# Nanobody variants against a Bacteroidales DUF2958 protein

The target was a DUF2958 domain-containing protein from Bacteroidales.

Target sequence: MITSELQKRLADYPLYSQDGKHKDALCIAVFYLGNIRWYIMEGQQEGNDFTLYGIVTGLQETEYGYQSVTEMESITYDASEYGLGTLRIEQDKDFKPCTLAEIEDAELQAFLSRLYDKD

Starting nanobody, numbered sequentially rather than by an antibody scheme: QLQLVESGGGLVQAGGSMRLSCAASRNIGTYSFGWHRQAPGKQRELVAKILDDHTVYADSVKGRFTISRDNTKNTVYLQMNSLKVEDTAVYYCAARDILTSRLYWGQGTQVTVSS

All structures and changes in binding were predicted by a computational model, not measured.

## The loops facing target Ile36, Tyr77 and Tyr82

In round 1, the binder substitutions Thr30Ser and Ile98Thr made for a far worse predicted binder than the start, our initial reference. Thr30 in CDR1 had rested against target Ile36 and Leu59, and Ile98 in CDR3 against target Tyr77. The variant could not be placed reliably, perhaps because both substitutions took carbon away from hydrophobic contacts.

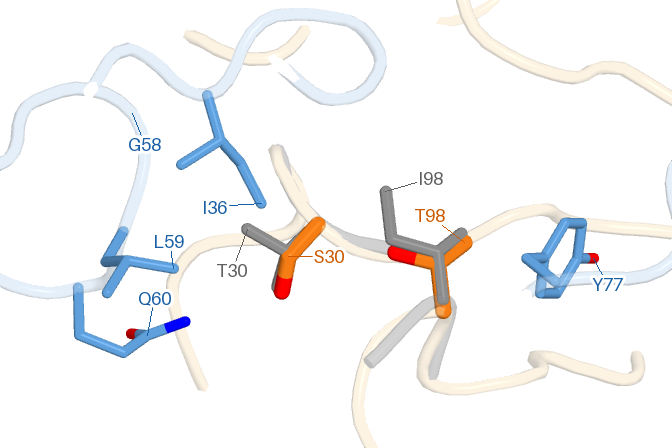
Thr30Ser and Ile98Thr overlaid on the reference pose near target Ile36, Leu59 and Tyr77, with old side chains gray, new ones orange and target residues blue. Here and below, any dashes link polar atoms that lie close in one sampled model; only those that persist from model to model count as bonds in the text.

Applied in round 2, Leu51Phe and Leu99Phe were predicted to be detrimental to binding. The binder's Leu51 had touched target Tyr82, and its Leu99 target Ile36 and Ile75. No dependable pose emerged. Phenylalanine is still hydrophobic, so shape or bulk was the likelier problem.

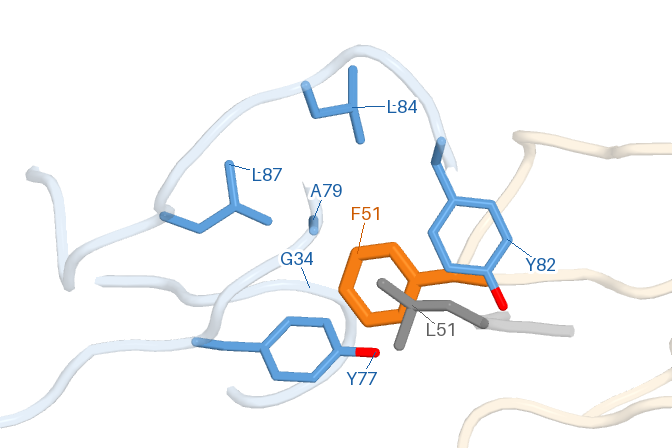
Leu51Phe among target Tyr77, Ala79, Tyr82, Leu84 and Leu87.

Incorporating Asp52Asn and His54Tyr in round 3 reduced the computed affinity. In CDR2, Asp52 had hydrogen-bonded to target Asn35, while His54 lay against target Tyr82 and Leu84. Removing the charge or enlarging the ring could have disturbed these contacts, but the variant's placement was too uncertain to tell.

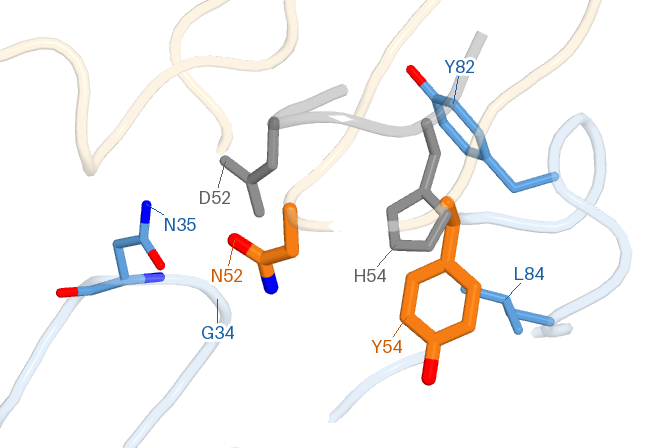
Asp52Asn and His54Tyr beside target Gly34, Asn35, Tyr82 and Leu84.

## Around target Thr76 and Tyr77

In round 4, Arg96Val and Ser101Asn made the nanobody stick far more tightly in the model, and this variant became the reference. Val96 packed against target Tyr77 as the arginine had, without the long, charged chain. Where Ser101 had only grazed target Thr76 and Tyr77, the longer Asn101 hydrogen-bonded to the Thr76 backbone. Binder Leu51 also gained contact with Tyr77. The compact valine, the new hydrogen bond or both could have accounted for the gain.

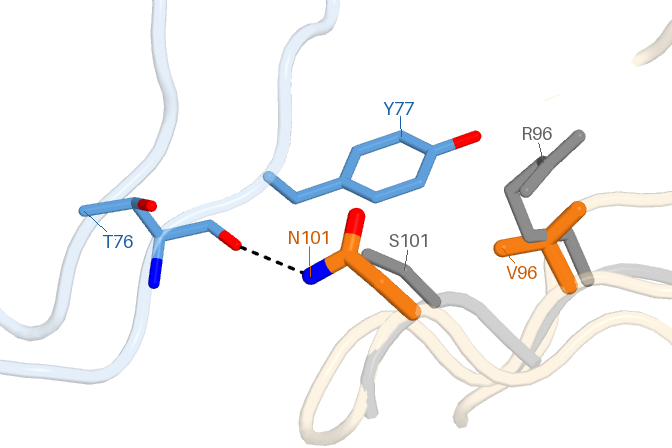
Arg96Val and Ser101Asn next to target Thr76 and Tyr77.

Set against this reference, the Leu51Ile and Leu99Trp variant of round 5 was predicted to bind much more weakly. Binder Leu51 had been touching target Tyr77 and Tyr82, and binder Leu99 target Ile36. With no trustworthy pose, I could only suspect that isoleucine's branch near the backbone, or the large indole, fitted poorly.

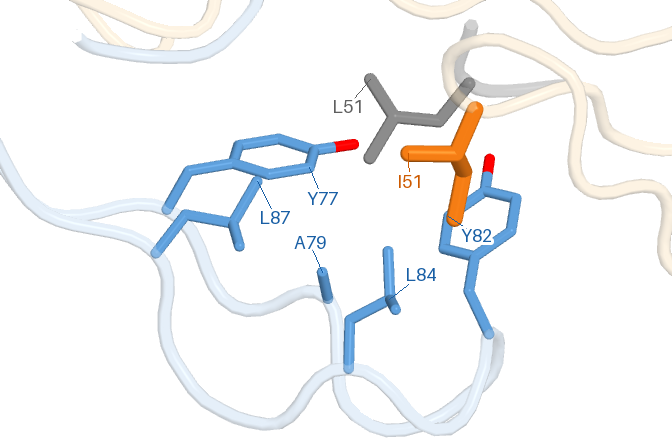
Leu51Ile superimposed on the reference pose, with target Tyr77, Tyr82 and Leu84.

Round 6 tried Leu51Trp and Leu99Tyr, which made for a much poorer binder in the prediction. Again the complex was not well defined. The hydrophobic surfaces those leucines had covered may have left too little room for rigid aromatic rings.

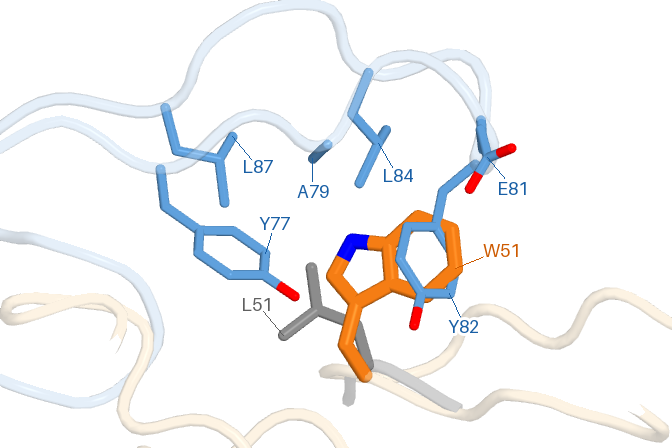
Leu51Trp laid onto the reference pose among target Tyr77, Glu81, Tyr82 and Leu84.

Ser32Asp and Asn101His, in round 7, were predicted to be strongly detrimental. Both replaced binder residues that had made hydrogen bonds, Ser32 to target Tyr77 and Asn101 to the target's Thr76 backbone. A histidine ring might not have reproduced the amide's geometry, but there was no reliable pose, and the pairing left neither substitution individually to blame.

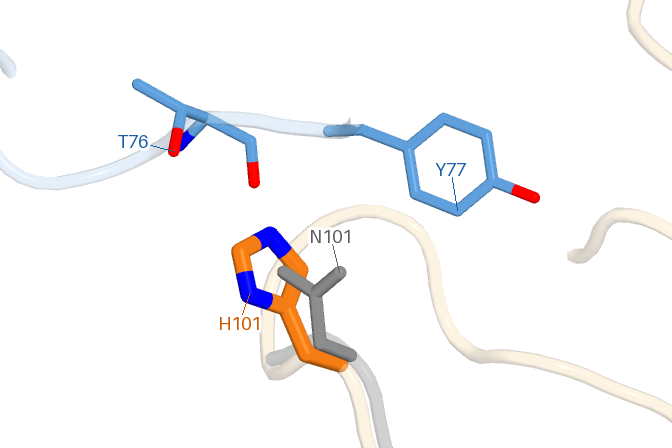
Asn101His overlaid on the reference pose beside target Thr76 and Tyr77.

## CDR2 and the target tyrosines

Introducing Ile50Trp and His54Met in round 8 sharply reduced the expected affinity. Binder Ile50 had only brushed target Tyr82, whereas His54 had leaned on target Tyr82 and Leu84. The variant found no convincing placement. Tryptophan may have distorted the start of CDR2, or flexible methionine may have been a poor replacement for a flat ring.

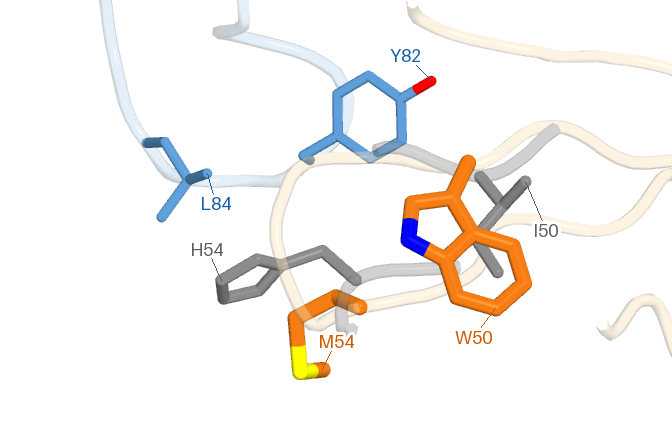
Ile50Trp and His54Met superimposed on the reference pose near target Tyr82 and Leu84.

In round 9, Asp53Gly and Val96Pro made the modelled binder hold on far less tightly. Its Asp53 had had no consistent partner, while its Val96 had sat against target Tyr77. The new pose was uncertain. Glycine loosens a backbone and proline constrains it, so altered loop shape was a plausible cause.

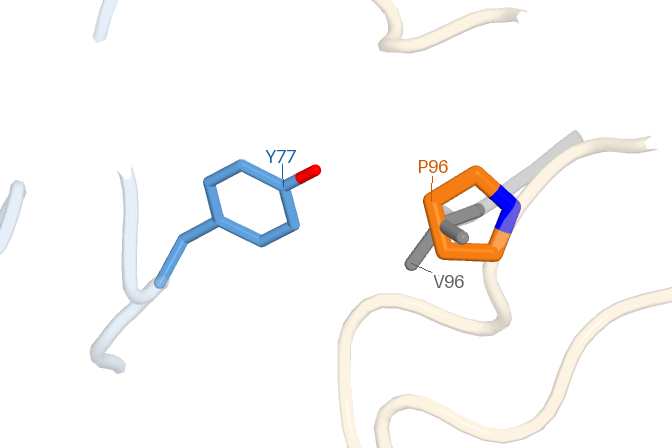
Val96Pro laid onto the reference pose beside target Tyr77.

Compared with the reference, round 10's Leu51Arg and Asp52Gln variant was computed to bind far more weakly. Binder Leu51 had contacted target Tyr77 and Tyr82, while Asp52 in this reference only skimmed target Gly34 and Asn35. Bringing a charge into the leucine's largely hydrophobic surroundings was probably costly, though no firm pose confirmed it.

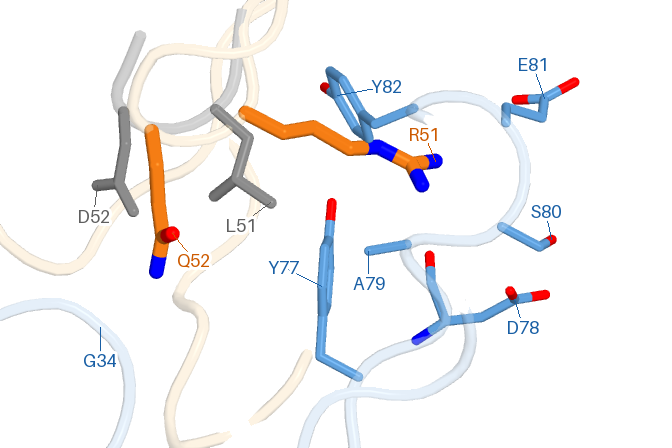
Leu51Arg and Asp52Gln overlaid on the reference pose, with target Gly34 and the stretch from Tyr77 to Tyr82.

Ile50Val and His54Leu made for a worse predicted binder in round 11. Val50 stayed at the fringe of target Tyr82, and Leu54 kept the histidine's packing against target Tyr82 and Leu84. Binder Ser32 even gained a hydrogen bond to Tyr82, so the contacts did not explain the loss.

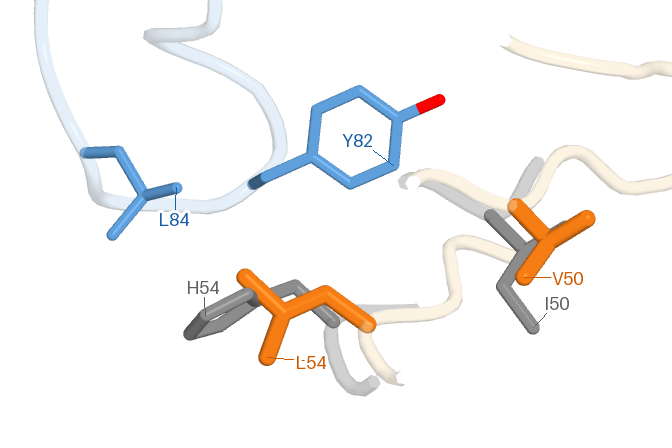
Ile50Val and His54Leu with target Tyr82 and Leu84.

## CDR3 and CDR1

In round 12, Ile98Val and Asn101Leu were predicted to harm binding severely. In the reference, binder Ile98 reached target Leu33 as well as Tyr77. Valine has less reach, and a leucine side chain cannot make Asn101's hydrogen bond to the target's Thr76 backbone. Either could have mattered, but the variant's position remained unresolved.

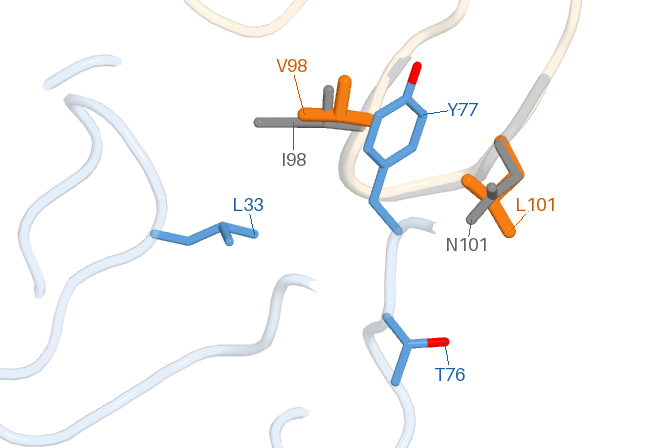
Ile98Val and Asn101Leu superimposed on the reference pose near target Leu33, Thr76 and Tyr77.

Incorporating Asn27His and Ile98Leu in round 13 lowered the modelled affinity. Binder position 27 traded a backbone hydrogen bond with target Gln60 for packing against target Gly58 and Gln60. Leu98 kept target Tyr77 but lost target Leu33, suggesting that where this side chain branches mattered even at constant size.

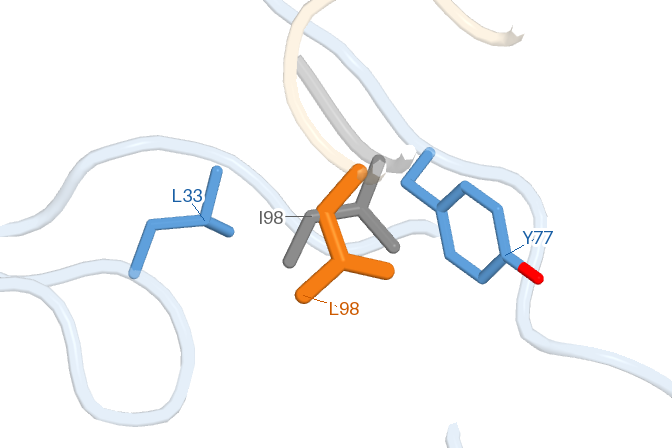
Ile98Leu with target Leu33 and Tyr77.

With Ser32Tyr and Ile50Glu, in round 14, the nanobody was expected to stick much less tightly. Its small Ser32 had hydrogen-bonded to target Tyr77, and its Ile50 had lain at the edge of target Tyr82. No clear binding mode appeared. The added ring may have crowded those tyrosines, or glutamate may have unsettled a position that had been hydrophobic.

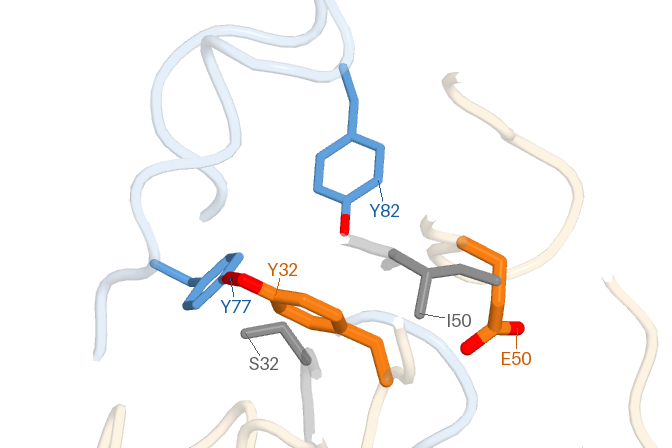
Ser32Tyr and Ile50Glu near target Tyr77 and Tyr82.

Round 15's Thr30Ala and Leu103Pro variant was predicted to bind more tightly than the reference, and replaced it. Ala30 kept target Ile36 but gave up target Leu59, and binder Asn27 lost its backbone hydrogen bond to target Gln60. In return, binder Ile98 reached target Ile36, and binder Leu99 reached target Trp38 and Leu59. Position 103 had no persistent target contact before or after. The smaller alanine, the stiffer proline or both may have let CDR3 settle further onto this hydrophobic patch.

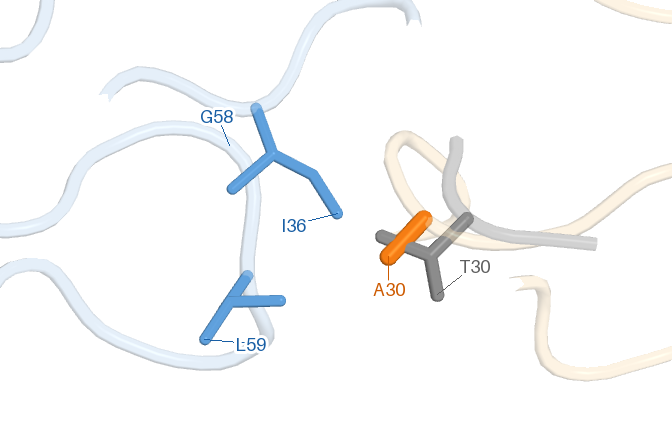
Thr30Ala beside target Ile36, Gly58 and Leu59.

## Target Tyr77, Tyr82 and the nearby leucines

Applied in round 16, Ser32Asp and Phe33Leu were predicted to benefit binding, and both were carried into the reference. Ser32 had hydrogen-bonded to target Tyr77, whereas Asp32 bonded to and packed against both Tyr77 and Tyr82, as suits a carboxylate facing tyrosine hydroxyls. The binder's Leu33, like the phenylalanine, scarcely met Tyr82. Binder Ile50 and Leu51 gained backbone hydrogen bonds to Tyr82, while Leu51 lost its Tyr77 contact and binder Asn101 picked one up.

The contacts pointed to the aspartate, but it was never tested alone. It had also been part of the large loss in round 7, so its partner substitution or the intervening changes presumably mattered.

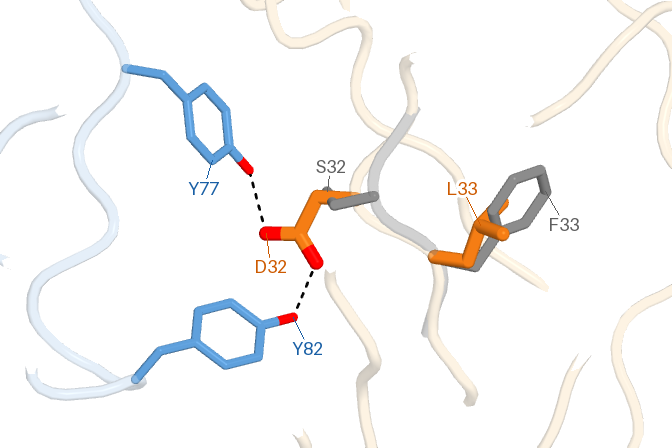
Ser32Asp and Phe33Leu with target Tyr77 and Tyr82.

Adding Ile98Trp and Asn101Gln in round 17 greatly reduced the predicted affinity. Gln101 preserved the asparagine's contacts with target Thr76 and Tyr77. Trp98 kept target Leu33 but left Ile36 and Tyr77 for the target's Gly34 and Leu87, and binder Leu51 lost its backbone hydrogen bond to target Tyr82. That made the bulky indole the likelier cause.

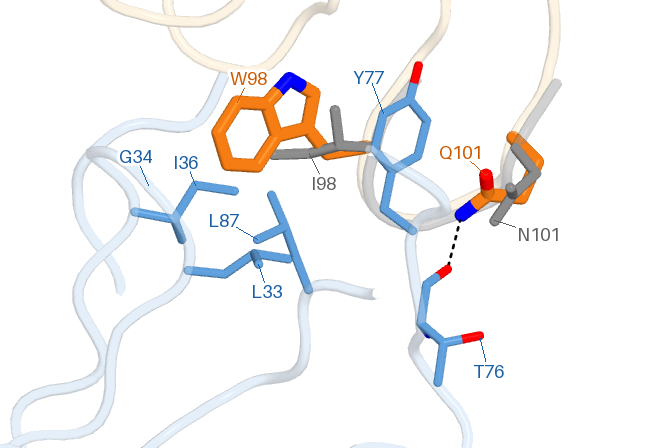
Ile98Trp and Asn101Gln among target Leu33, Gly34, Ile36, Thr76, Tyr77 and Leu87.

In round 18, Asp32Ala and Leu51Ile loosened the binder's computed grip. Ala32 still touched target Tyr77 but could not make the aspartate's hydrogen bonds. Ile51 packed against both target tyrosines, yet the backbone bonds from binder positions 50 and 51 to Tyr82 disappeared, as did Asn101's packing on Tyr77. Hydrophobic contact apparently did not make up for the polar network.

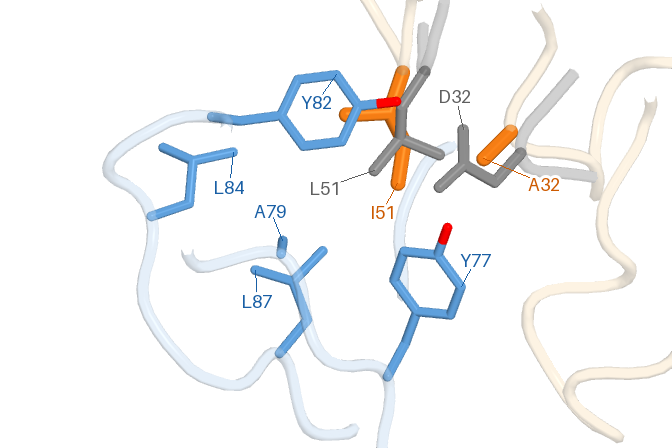
Asp32Ala and Leu51Ile near target Tyr77, Ala79, Tyr82 and Leu84.

Against the reference, the His54Gly and Ile98Leu variant of round 19 was predicted to bind far more weakly. His54 had covered target Tyr82 and Leu84, and Ile98 target Leu33, Ile36 and Tyr77. Neither replacement held a lasting contact, and the nanobody adopted a different pose. Weakening the CDR2 and CDR3 contacts together may have left too little to fix its orientation.

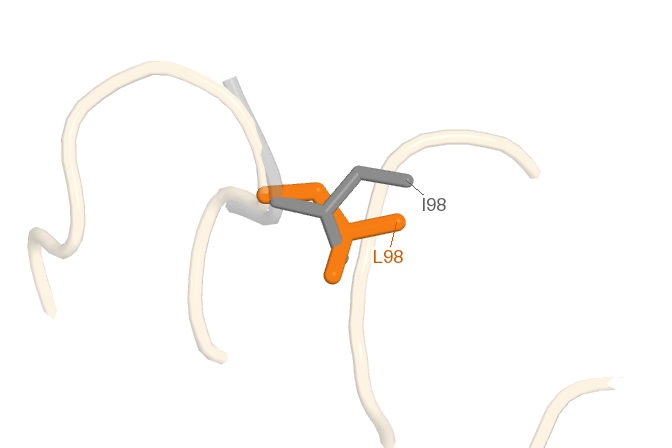
Ile98Leu with the reference binder laid onto the new pose, where no target residue is close enough to draw.

## The interface as a whole

The best design came from round 16 and was predicted to bind far better than the start. It carried Arg96Val and Ser101Asn, Thr30Ala and Leu103Pro, and Ser32Asp and Phe33Leu.

Final sequence: QLQLVESGGGLVQAGGSMRLSCAASRNIGAYDLGWHRQAPGKQRELVAKILDDHTVYADSVKGRFTISRDNTKNTVYLQMNSLKVEDTAVYYCAAVDILTNRPYWGQGTQVTVSS

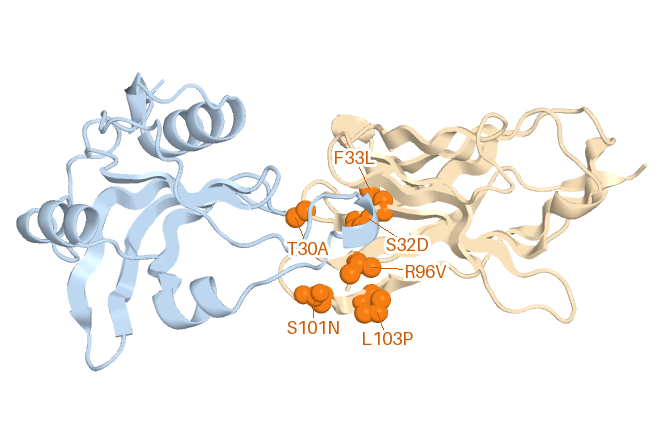
The final complex, with the target pale blue, the binder pale orange and side chains that differ from the start as orange spheres.

Because substitutions always came in pairs, the preferences at single positions remained inferences. Above all, the predictions favored a binder that surrounded target Tyr77 and Tyr82. That meant a short hydrogen-bond acceptor, aspartate, at binder position 32, backbone hydrogen bonds from positions 50 and 51, and packing from Leu51, His54, Val56 and a compact Val96. They also favored medium-sized aliphatic side chains in CDR3, with Ile98 on target Leu33, Ile36 and Tyr77, and Leu99 on target Ile36, Trp38, Leu59 and Ile75. A small Ala30 and a proline at 103 accompanied that fit.

Polar partners completed the favored interface: binder Asn101 with the backbone of target Thr76, Asp52 with target Asn35, Arg26 with target Gln60, and Lys49 in a salt bridge with target Glu81. Arg26, Lys49 and Val56 were never varied.

The predictions disfavored variants with aromatic rings at binder positions 32, 51, 98 or 99, a charge at 50 or 51, proline at 96, or any of the replacements tried for His54 and Asn101. Even exchanges between leucine and isoleucine at 51 and 98 appeared only in losing pairs, so the modelled surface seemed to ask for the shape of those side chains as well as their hydrophobicity.